Interviewer: The target is the PRC barrel domain of ribosome maturation factor RimM from Heliobacterium modesticaldum.

Its sequence is: PDSYYHFQLEGLSVFTEAGERLGQIEEILETGSNDVYVVRQASPPGEVLIPALKSVVLKVDLAAGTMTVRLPDGL

The starting nanobody is: QLQLVESGGGLVQAGGSMRLSCAASGTISDAMVGWHRQAPGKQRELVAKILGGAIRYDDSVKGRFTISRDNTKNTVYLQMNSLKVEDTAVYYCAALPFLDRGKYYWGQGTQVTVSS

Computed backbone of the complex, before any changes:
């Protein structure tokens, strides 16, 4: 389906289209419009906010434990 | 680049109230904005954060502190009530835009001192 329970998404490893790992979903913020995934990693320390929009979240693979996202600058 | 300026700090007696302001040089409607604080000898810690309708508080300030934002003024506020000596710290405003790889924008901080 196009929607997921938060428990299904927490802990997923998040990657860019190019295969770079951004971290894991540690928190989901319910903003009143779209949800926002807070993706964190320890090394290097980082935090990225991923809005739950079709243009940004390209794939969710629960069996693999991954999410693939599009970043604006493609790094 | 986004600049953040905190104001409103100072000296206040325990039990008192104070409001901090964080003025941004640009729009912050699509950024998570948070207040952090660093007490002497301690690590900087999150106090409160806001993104749209989502608000989170550290347990130590729940019920006493309120974070809010005014998008027309690009300003985020921290209303601090029932202040305790333990709230003494430098308070920093920080913003994280969507899809930004750890590019937190930090203010210079404002001192809050709570006297008994």
């Amino acid at each position: 389906p196009d929607s997921y329970y938060h428990f299904q998404l927490e802990g997923l490893s998040v990657f860019t289209e190019a295969g770079e790992r951004l971290g894991q979903i540690e928190e989901i913020l319910e903003t009143g419009s779209n949800d926002v995934y807070v993706v964190r990693q320890a090394s290097p320390p980082g935090e990225v906010l991923i809005p739950a929009l079709k243009s940004v979240v390209l794939k969710v693979d629960l069996a693999a434990g991954t999410m693939t996202v599009r970043l604006p600058d493609g790094l | 680049q986004l600049q953040l300026v905190e104001s409103g700090g100072g000296l206040v007696q325990a039990g008192g109230s104070m409001r901090l302001s964080c003025a941004a040089s640009g729009t912050i409607s699509d950024a998570m904005v948070g207040w952090h604080r660093q007490a002497p000898g301690k690590q900087r810690e999150l106090v409160a954060k806001i993104l749209g309708g989502a608000i989170r508080y550290d347990d130590s300030v729940k019920g006493r502190f309120t974070i809010s934002r005014d998008n027309t003024k690009n300003t985020v506020y921290l209303q601090m009530n029932s202040l305790k000596v333990e709230d003494t710290a430098v308070y920093y405003c920080a913003a994280l835009p969507f899809l930004d790889r750890g590019k937190y924008y930090w203010g210079q901080g404002t001192q809050v001192t709570v006297s008994s």

Designer: Every structure described here, and every gain, loss or neutral effect, is a computational estimate rather than a measurement.

Interviewer: The first step is F98W+R101L, in the nanobody's CDR3. What happens?

Designer: The pair is predicted to destabilize the complex severely. Beforehand, Phe98 rests against the target's Val36, Leu49 and Pro51, while Arg101 forms a salt bridge with target Glu20 and touches Leu75. The variant has no reliably predicted binding arrangement, so there are no new contacts to inspect and neither replacement can be singled out. The starting sequence remains the working design.

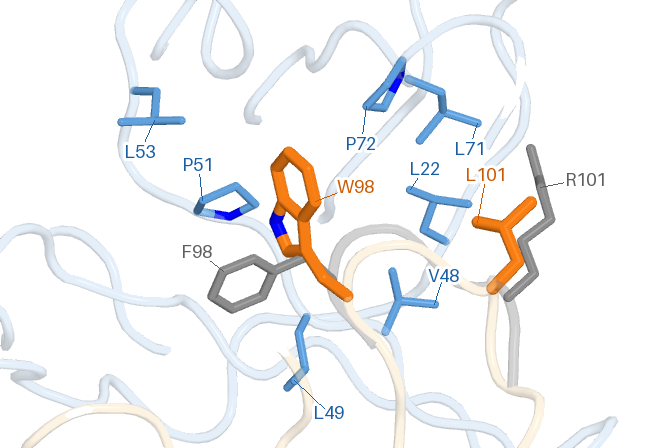
F98W+R101L is shown with old side chains in gray, new ones in orange and target residues, including Leu22, Leu49 and Pro51, in blue. Throughout, dashed lines are the polar contacts of just the one model drawn; the description keeps to bonds found in a majority of the models.

Interviewer: What about G53E, in CDR2?

Designer: That is predicted to be neutral, and it is not kept. Glu53 preserves the glycine's backbone hydrogen bond with target Thr31 and adds packing against the target's Thr31 and Gly32. There appears to be room for a side chain beside this loop, but little reward for it.

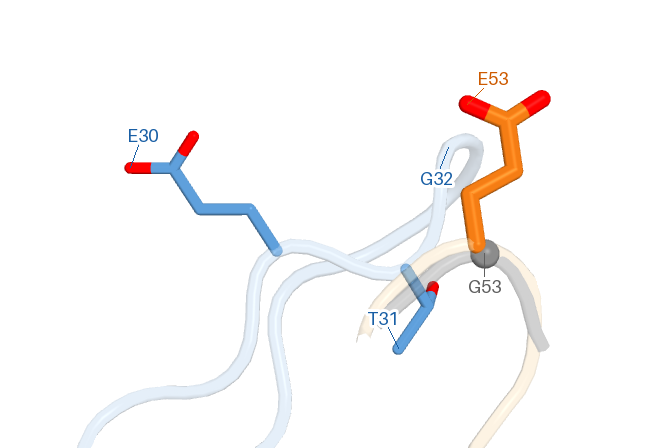
G53E is shown beside target Glu30, Thr31 and Gly32.

Interviewer: How does L99Y+R101I fare?

Designer: It brings a large predicted loss. Leu99 pairs its backbone with that of target Leu49 and sets its side chain among the target's Ile50, Pro51, Leu71 and Pro72. The variant cannot be placed with confidence. Tyrosine's hydroxyl may suit that nonpolar patch poorly, though the Arg101 salt bridge disappears at the same time.

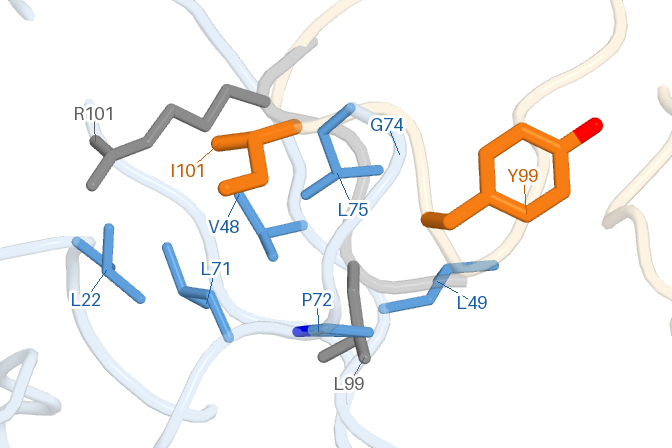
L99Y+R101I is shown with target Leu22, Leu49, Leu71 and Pro72.

Interviewer: And R101W alone?

Designer: It is predicted to impair binding greatly, leaving no dependable model of the complex. A rigid indole cannot reproduce arginine's charge pairing with target Glu20, and it may be too bulky for a space that accommodates a flexible chain. This step does not separate those explanations.

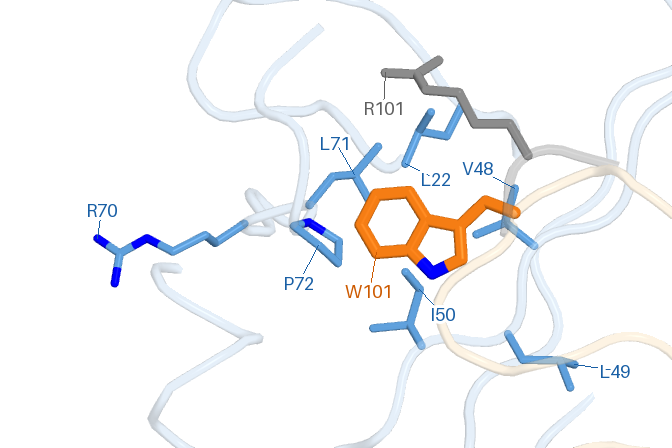
R101W is overlaid on the earlier design's pose, near target Leu22, Val48 and Leu71.

Interviewer: Back in CDR2, what does L51Y do?

Designer: Binding is predicted to diminish sharply. Leu51 nestles against the target's Leu29, Thr31 and Val36, and with tyrosine there the nanobody's placement becomes uncertain. I infer that this spot fits a compact aliphatic side chain better than a long ring with a polar tip.

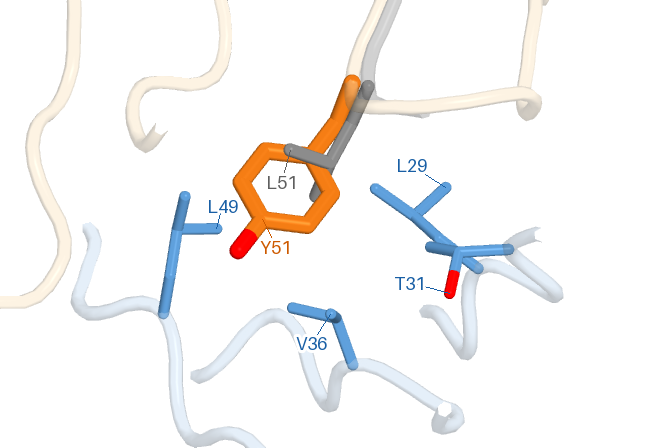
L51Y is shown among target Leu29, Thr31, Val36 and Leu49.

Interviewer: What does R101I do by itself?

Designer: It is predicted to be neutral, so the working design keeps arginine. Ile101 gives up the contacts with target Glu20 and Leu75 and leans on the target's Leu22 and Leu71 instead. Nonpolar packing can apparently stand in for the salt bridge. That makes size or shape the likelier problem with tryptophan, and points to L99Y as the trouble in L99Y+R101I.

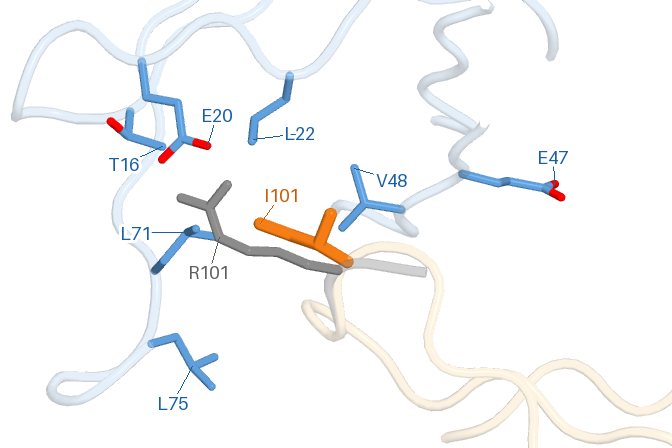
R101I is shown with target Glu20, Leu22, Leu71 and Leu75.

Interviewer: Suppose the step is L51Y+L96M.

Designer: Then there is a heavy predicted loss, with no trustworthy arrangement of the two proteins. Leu96, in CDR3, originally lies against target Glu47 and Leu49. Since L51Y alone is enough for a loss of this kind, the result says little about methionine.

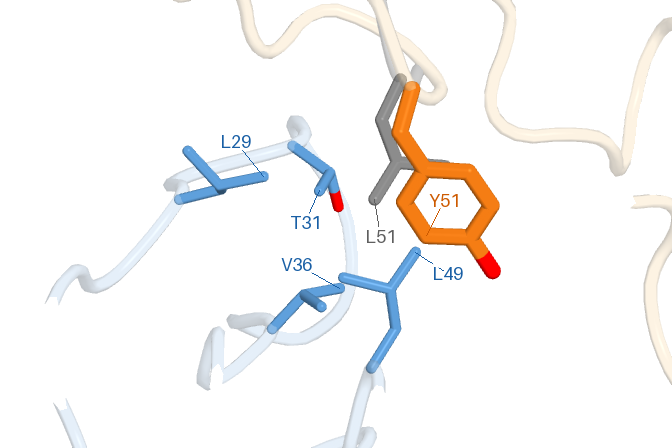
L51Y is shown facing target Leu29, Thr31 and Val36.

Interviewer: What comes of R101K+Y104F?

Designer: Together they are predicted to destabilize the complex greatly, and the variant's contacts cannot be read reliably. Tyr104 packs against target Glu47 and hydrogen-bonds to it, whereas phenylalanine lacks the hydroxyl. Lysine keeps arginine's charge but has less reach toward target Glu20. Either change could matter, conservative as both look.

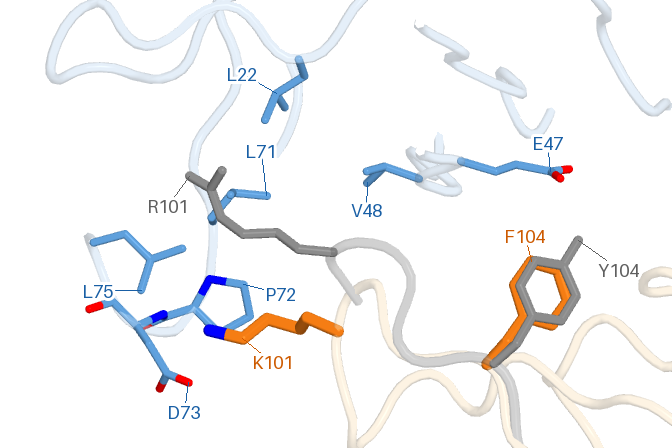
R101K+Y104F is overlaid on the earlier design's pose, with target Leu22, Glu47 and Leu75.

Interviewer: How about G53E+D100S?

Designer: This pair is predicted to improve binding, and it becomes the working design. Glu53 again keeps the backbone bond to target Thr31 and packs against the target's Thr31 and Gly32. Ser100, like the aspartate before it, only grazes target Glu47 and Val48. Because G53E alone is neutral, D100S seems to matter, by itself or in combination. Removing a negative charge near Glu47 may ease repulsion, although the contacts do not show that.

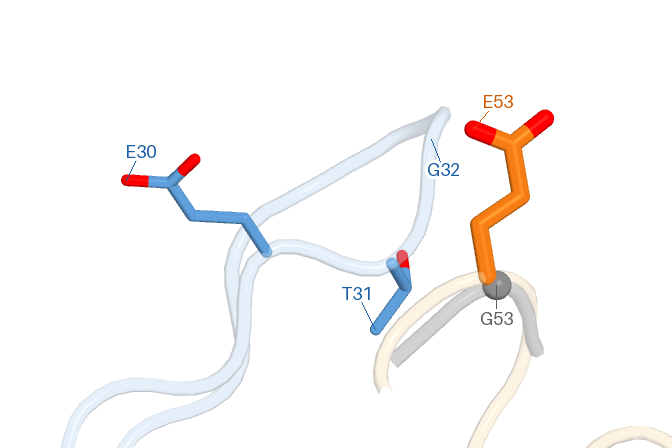
G53E is shown alongside target Glu30, Thr31 and Gly32.

Interviewer: From there, what is the effect of L96Q+L99F?

Designer: A predicted gain, and both replacements are carried forward. Gln96 still touches target Leu49 and now hydrogen-bonds to the backbone and side chain of target Glu47, which leucine's side chain cannot do. Phe99 retains the backbone bond to Leu49 and the packing on the target's Ile50, Pro51, Val56, Leu71 and Pro72, and also reaches Leu75. Meanwhile, Arg101 stops packing against target Leu71 and Leu75, as does Tyr104 against Glu47. The new hydrogen bonds, a better-filled nonpolar patch, or both could explain the gain.

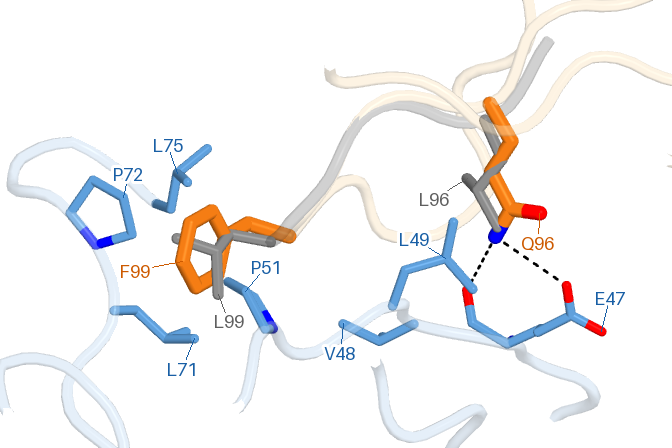
L96Q+L99F is shown with target Glu47, Leu49, Pro51 and Leu75.

Interviewer: Where does Q96Y+G102A lead?

Designer: It is predicted to be deleterious. Tyr96 loses glutamine's hydrogen bonds and merely brushes target Glu47 and Leu49. Gly102 has only marginal contact with Glu47, and Ala102 has no consistent contact at all. The binder's Phe98 also slips off target Pro51. The missing hydrogen bonds are a plausible cause, but alanine might also constrain the loop.

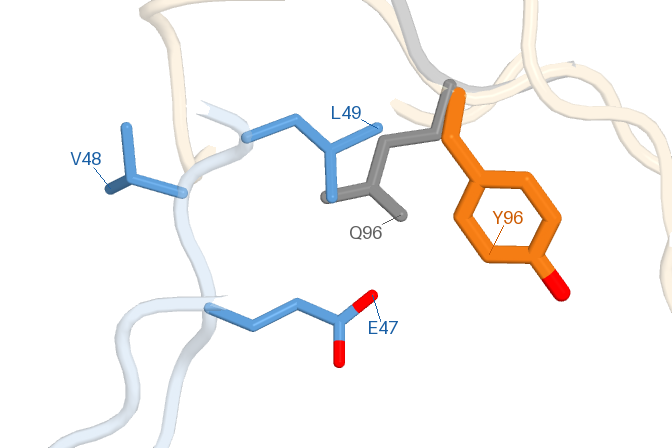
Q96Y is shown beside target Glu47, Val48 and Leu49.

Interviewer: And G52L+F99Y?

Designer: That combination is predicted to diminish binding. Tyr99 keeps all of phenylalanine's contacts, so the visible changes lie around CDR2. Leu52 presses on target Thr31, which glycine hardly reaches. The binder's Ala54 gains packing and a backbone bond with Thr31, while Glu53 loses its packing there. Binder Lys49 loses its salt bridge to target Glu27, along with its proximity to the like-charged Arg40. The cost may come from this rearrangement or from a hydroxyl in the nonpolar patch.

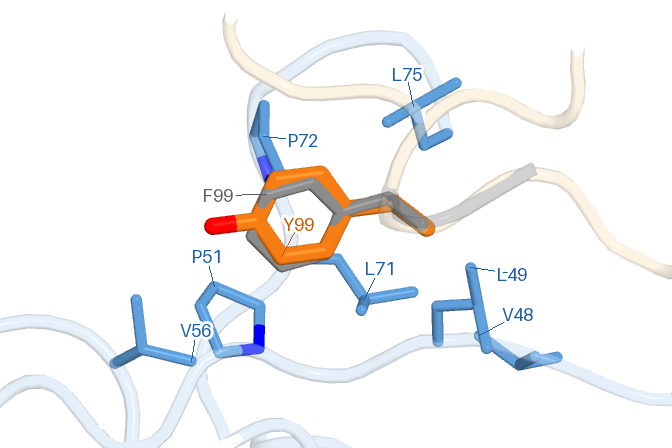
F99Y is shown among target Pro51, Val56, Leu71, Pro72 and Leu75.

Interviewer: What does F98L+R101I give?

Designer: Essentially no predicted change, so the working design stands. Leu98 covers the same target residues as phenylalanine: Val36, Leu49 and Pro51. Ile101 trades the salt bridge with target Glu20 and a hydrogen bond to the Leu75 backbone for packing on target Val48. At least in this pairing, position 98 does not seem to need an aromatic ring.

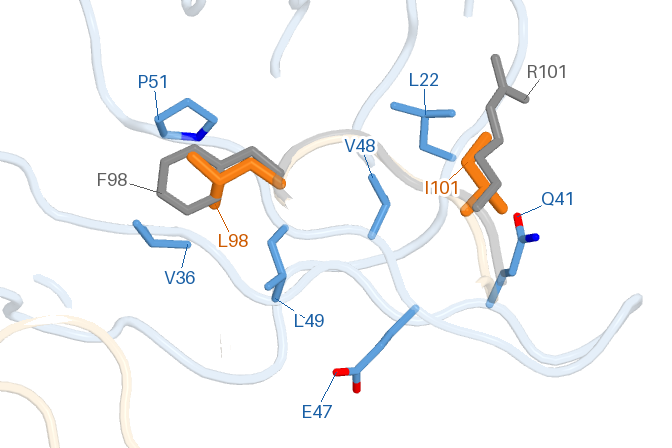
F98L+R101I is shown with target Val36, Val48, Leu49 and Pro51.

Interviewer: E53R reverses a charge. What follows?

Designer: The reversal is predicted to be neutral, and Glu53 stays. Arginine makes the same backbone bond to target Thr31 and the same packing against the target's Thr31 and Gly32. With glycine, glutamate and arginine all behaving alike, the backbone probably matters more here than the side chain.

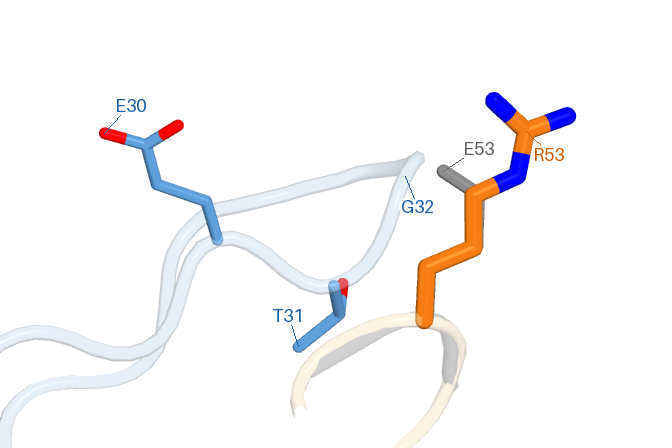
E53R is shown next to target Glu30, Thr31 and Gly32.

Interviewer: What about A31M, in CDR1?

Designer: It is predicted to be beneficial and joins the working design. Neither alanine nor methionine at this binder position makes a lasting contact with the target, so the contacts do not explain the result. An effect on the loop's shape is possible, but that is conjecture.

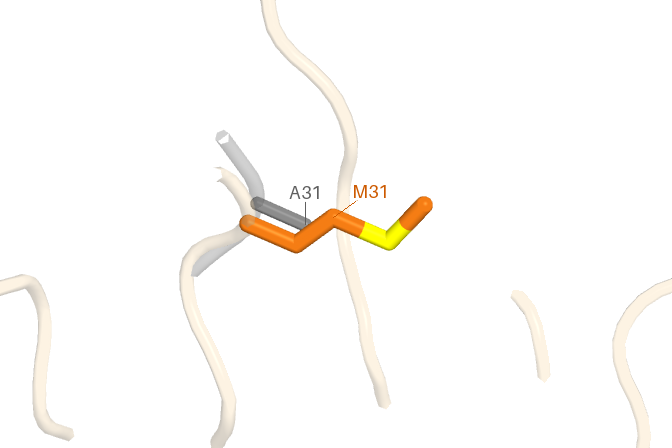
A31M is shown with no target residue near enough to draw.

Interviewer: How does A54Q+Q96M compare?

Designer: It is predicted to impair binding severely. Gln54 keeps alanine's contact with target Leu29, and adds packing on target Glu30 and a hydrogen bond to its backbone. Met96 lies along the target's Glu47, Val48 and Leu49 but loses glutamine's bond to the Glu47 backbone. That bond also disappears with Tyr96, which suggests it is valuable, though neither step isolates position 96. Extra contacts evidently do not guarantee a predicted gain.

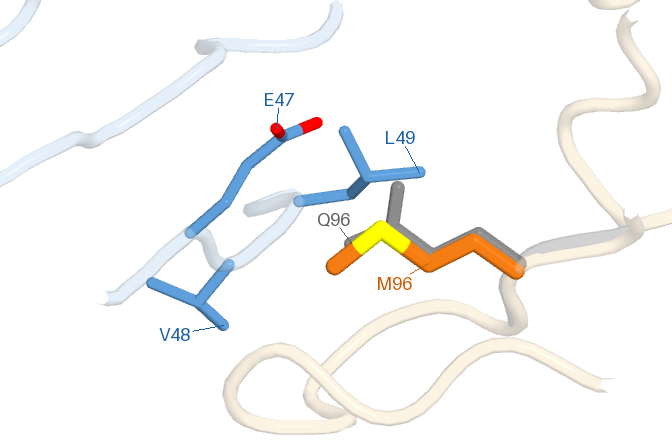
Q96M is shown along target Glu47, Val48 and Leu49.

Interviewer: And M32G+R56V?

Designer: The predicted loss is large. The binder's Met32, in CDR1, rests on target Leu49, and glycine gives up that contact. Its Arg56, in CDR2, forms a salt bridge with target Glu27, hydrogen-bonds to the Ile28 backbone and lies against Leu29. A short, uncharged valine only skims Leu29. Both replacements remove interactions, so either or both may be responsible.

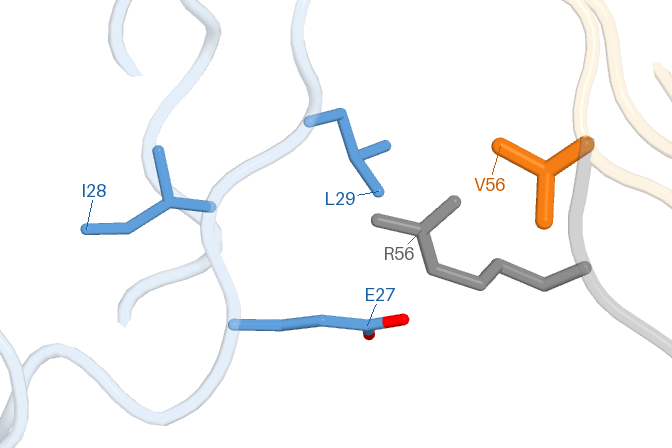
R56V is shown with target Glu27, Ile28 and Leu29.

Interviewer: Which design comes out best overall?

Designer: The one carrying A31M+G53E+L96Q+L99F+D100S. It shows a large predicted gain over the start, and its interface is modelled with confidence.

Its sequence is: QLQLVESGGGLVQAGGSMRLSCAASGTISDMMVGWHRQAPGKQRELVAKILGEAIRYDDSVKGRFTISRDNTKNTVYLQMNSLKVEDTAVYYCAAQPFFSRGKYYWGQGTQVTVSS

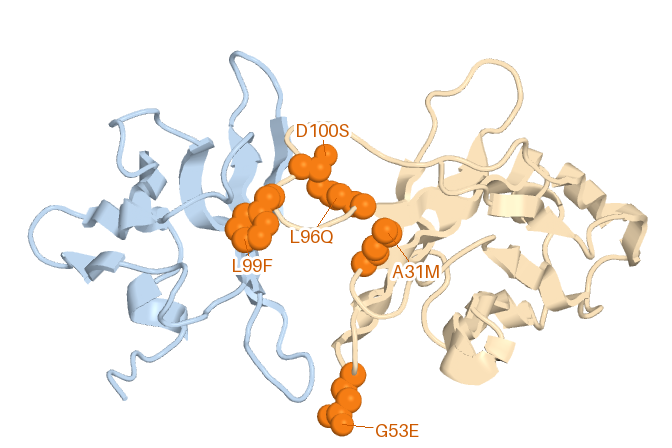
The whole final complex is shown with the target in pale blue, the binder in pale orange and the side chains that differ from the start as orange spheres.

Interviewer: What does this target want from a binder?

Designer: The predictions favor a nonpolar center with polar anchors around it. In CDR3, Phe99 pairs its backbone with target Leu49 and fills the patch that includes the target's Ile50, Leu71 and Leu75. Position 98 suits phenylalanine, or apparently leucine, against target Val36, Leu49 and Pro51. The binder's Met32 also covers Leu49, and its compact Leu51 fits against target Leu29, Thr31 and Val36.

Around that center, the favored design offers Lys49 and Arg56 to target Glu27, hydrogen bonds from Gln96 and Tyr104 to target Glu47, and a backbone bond from position 53, which accepts either charge, to target Thr31. Position 101 takes arginine or isoleucine. The predictions also favor the binder's Met31 and, alongside Glu53, Ser100, though direct contacts explain neither.

They argue most clearly against tyrosine at 51 and tryptophan at 101. On the weaker evidence of paired replacements, they also discourage tryptophan at 98, tyrosine at 99, trimming Met32 or Arg56, and giving up the hydrogen bonds to target Glu47.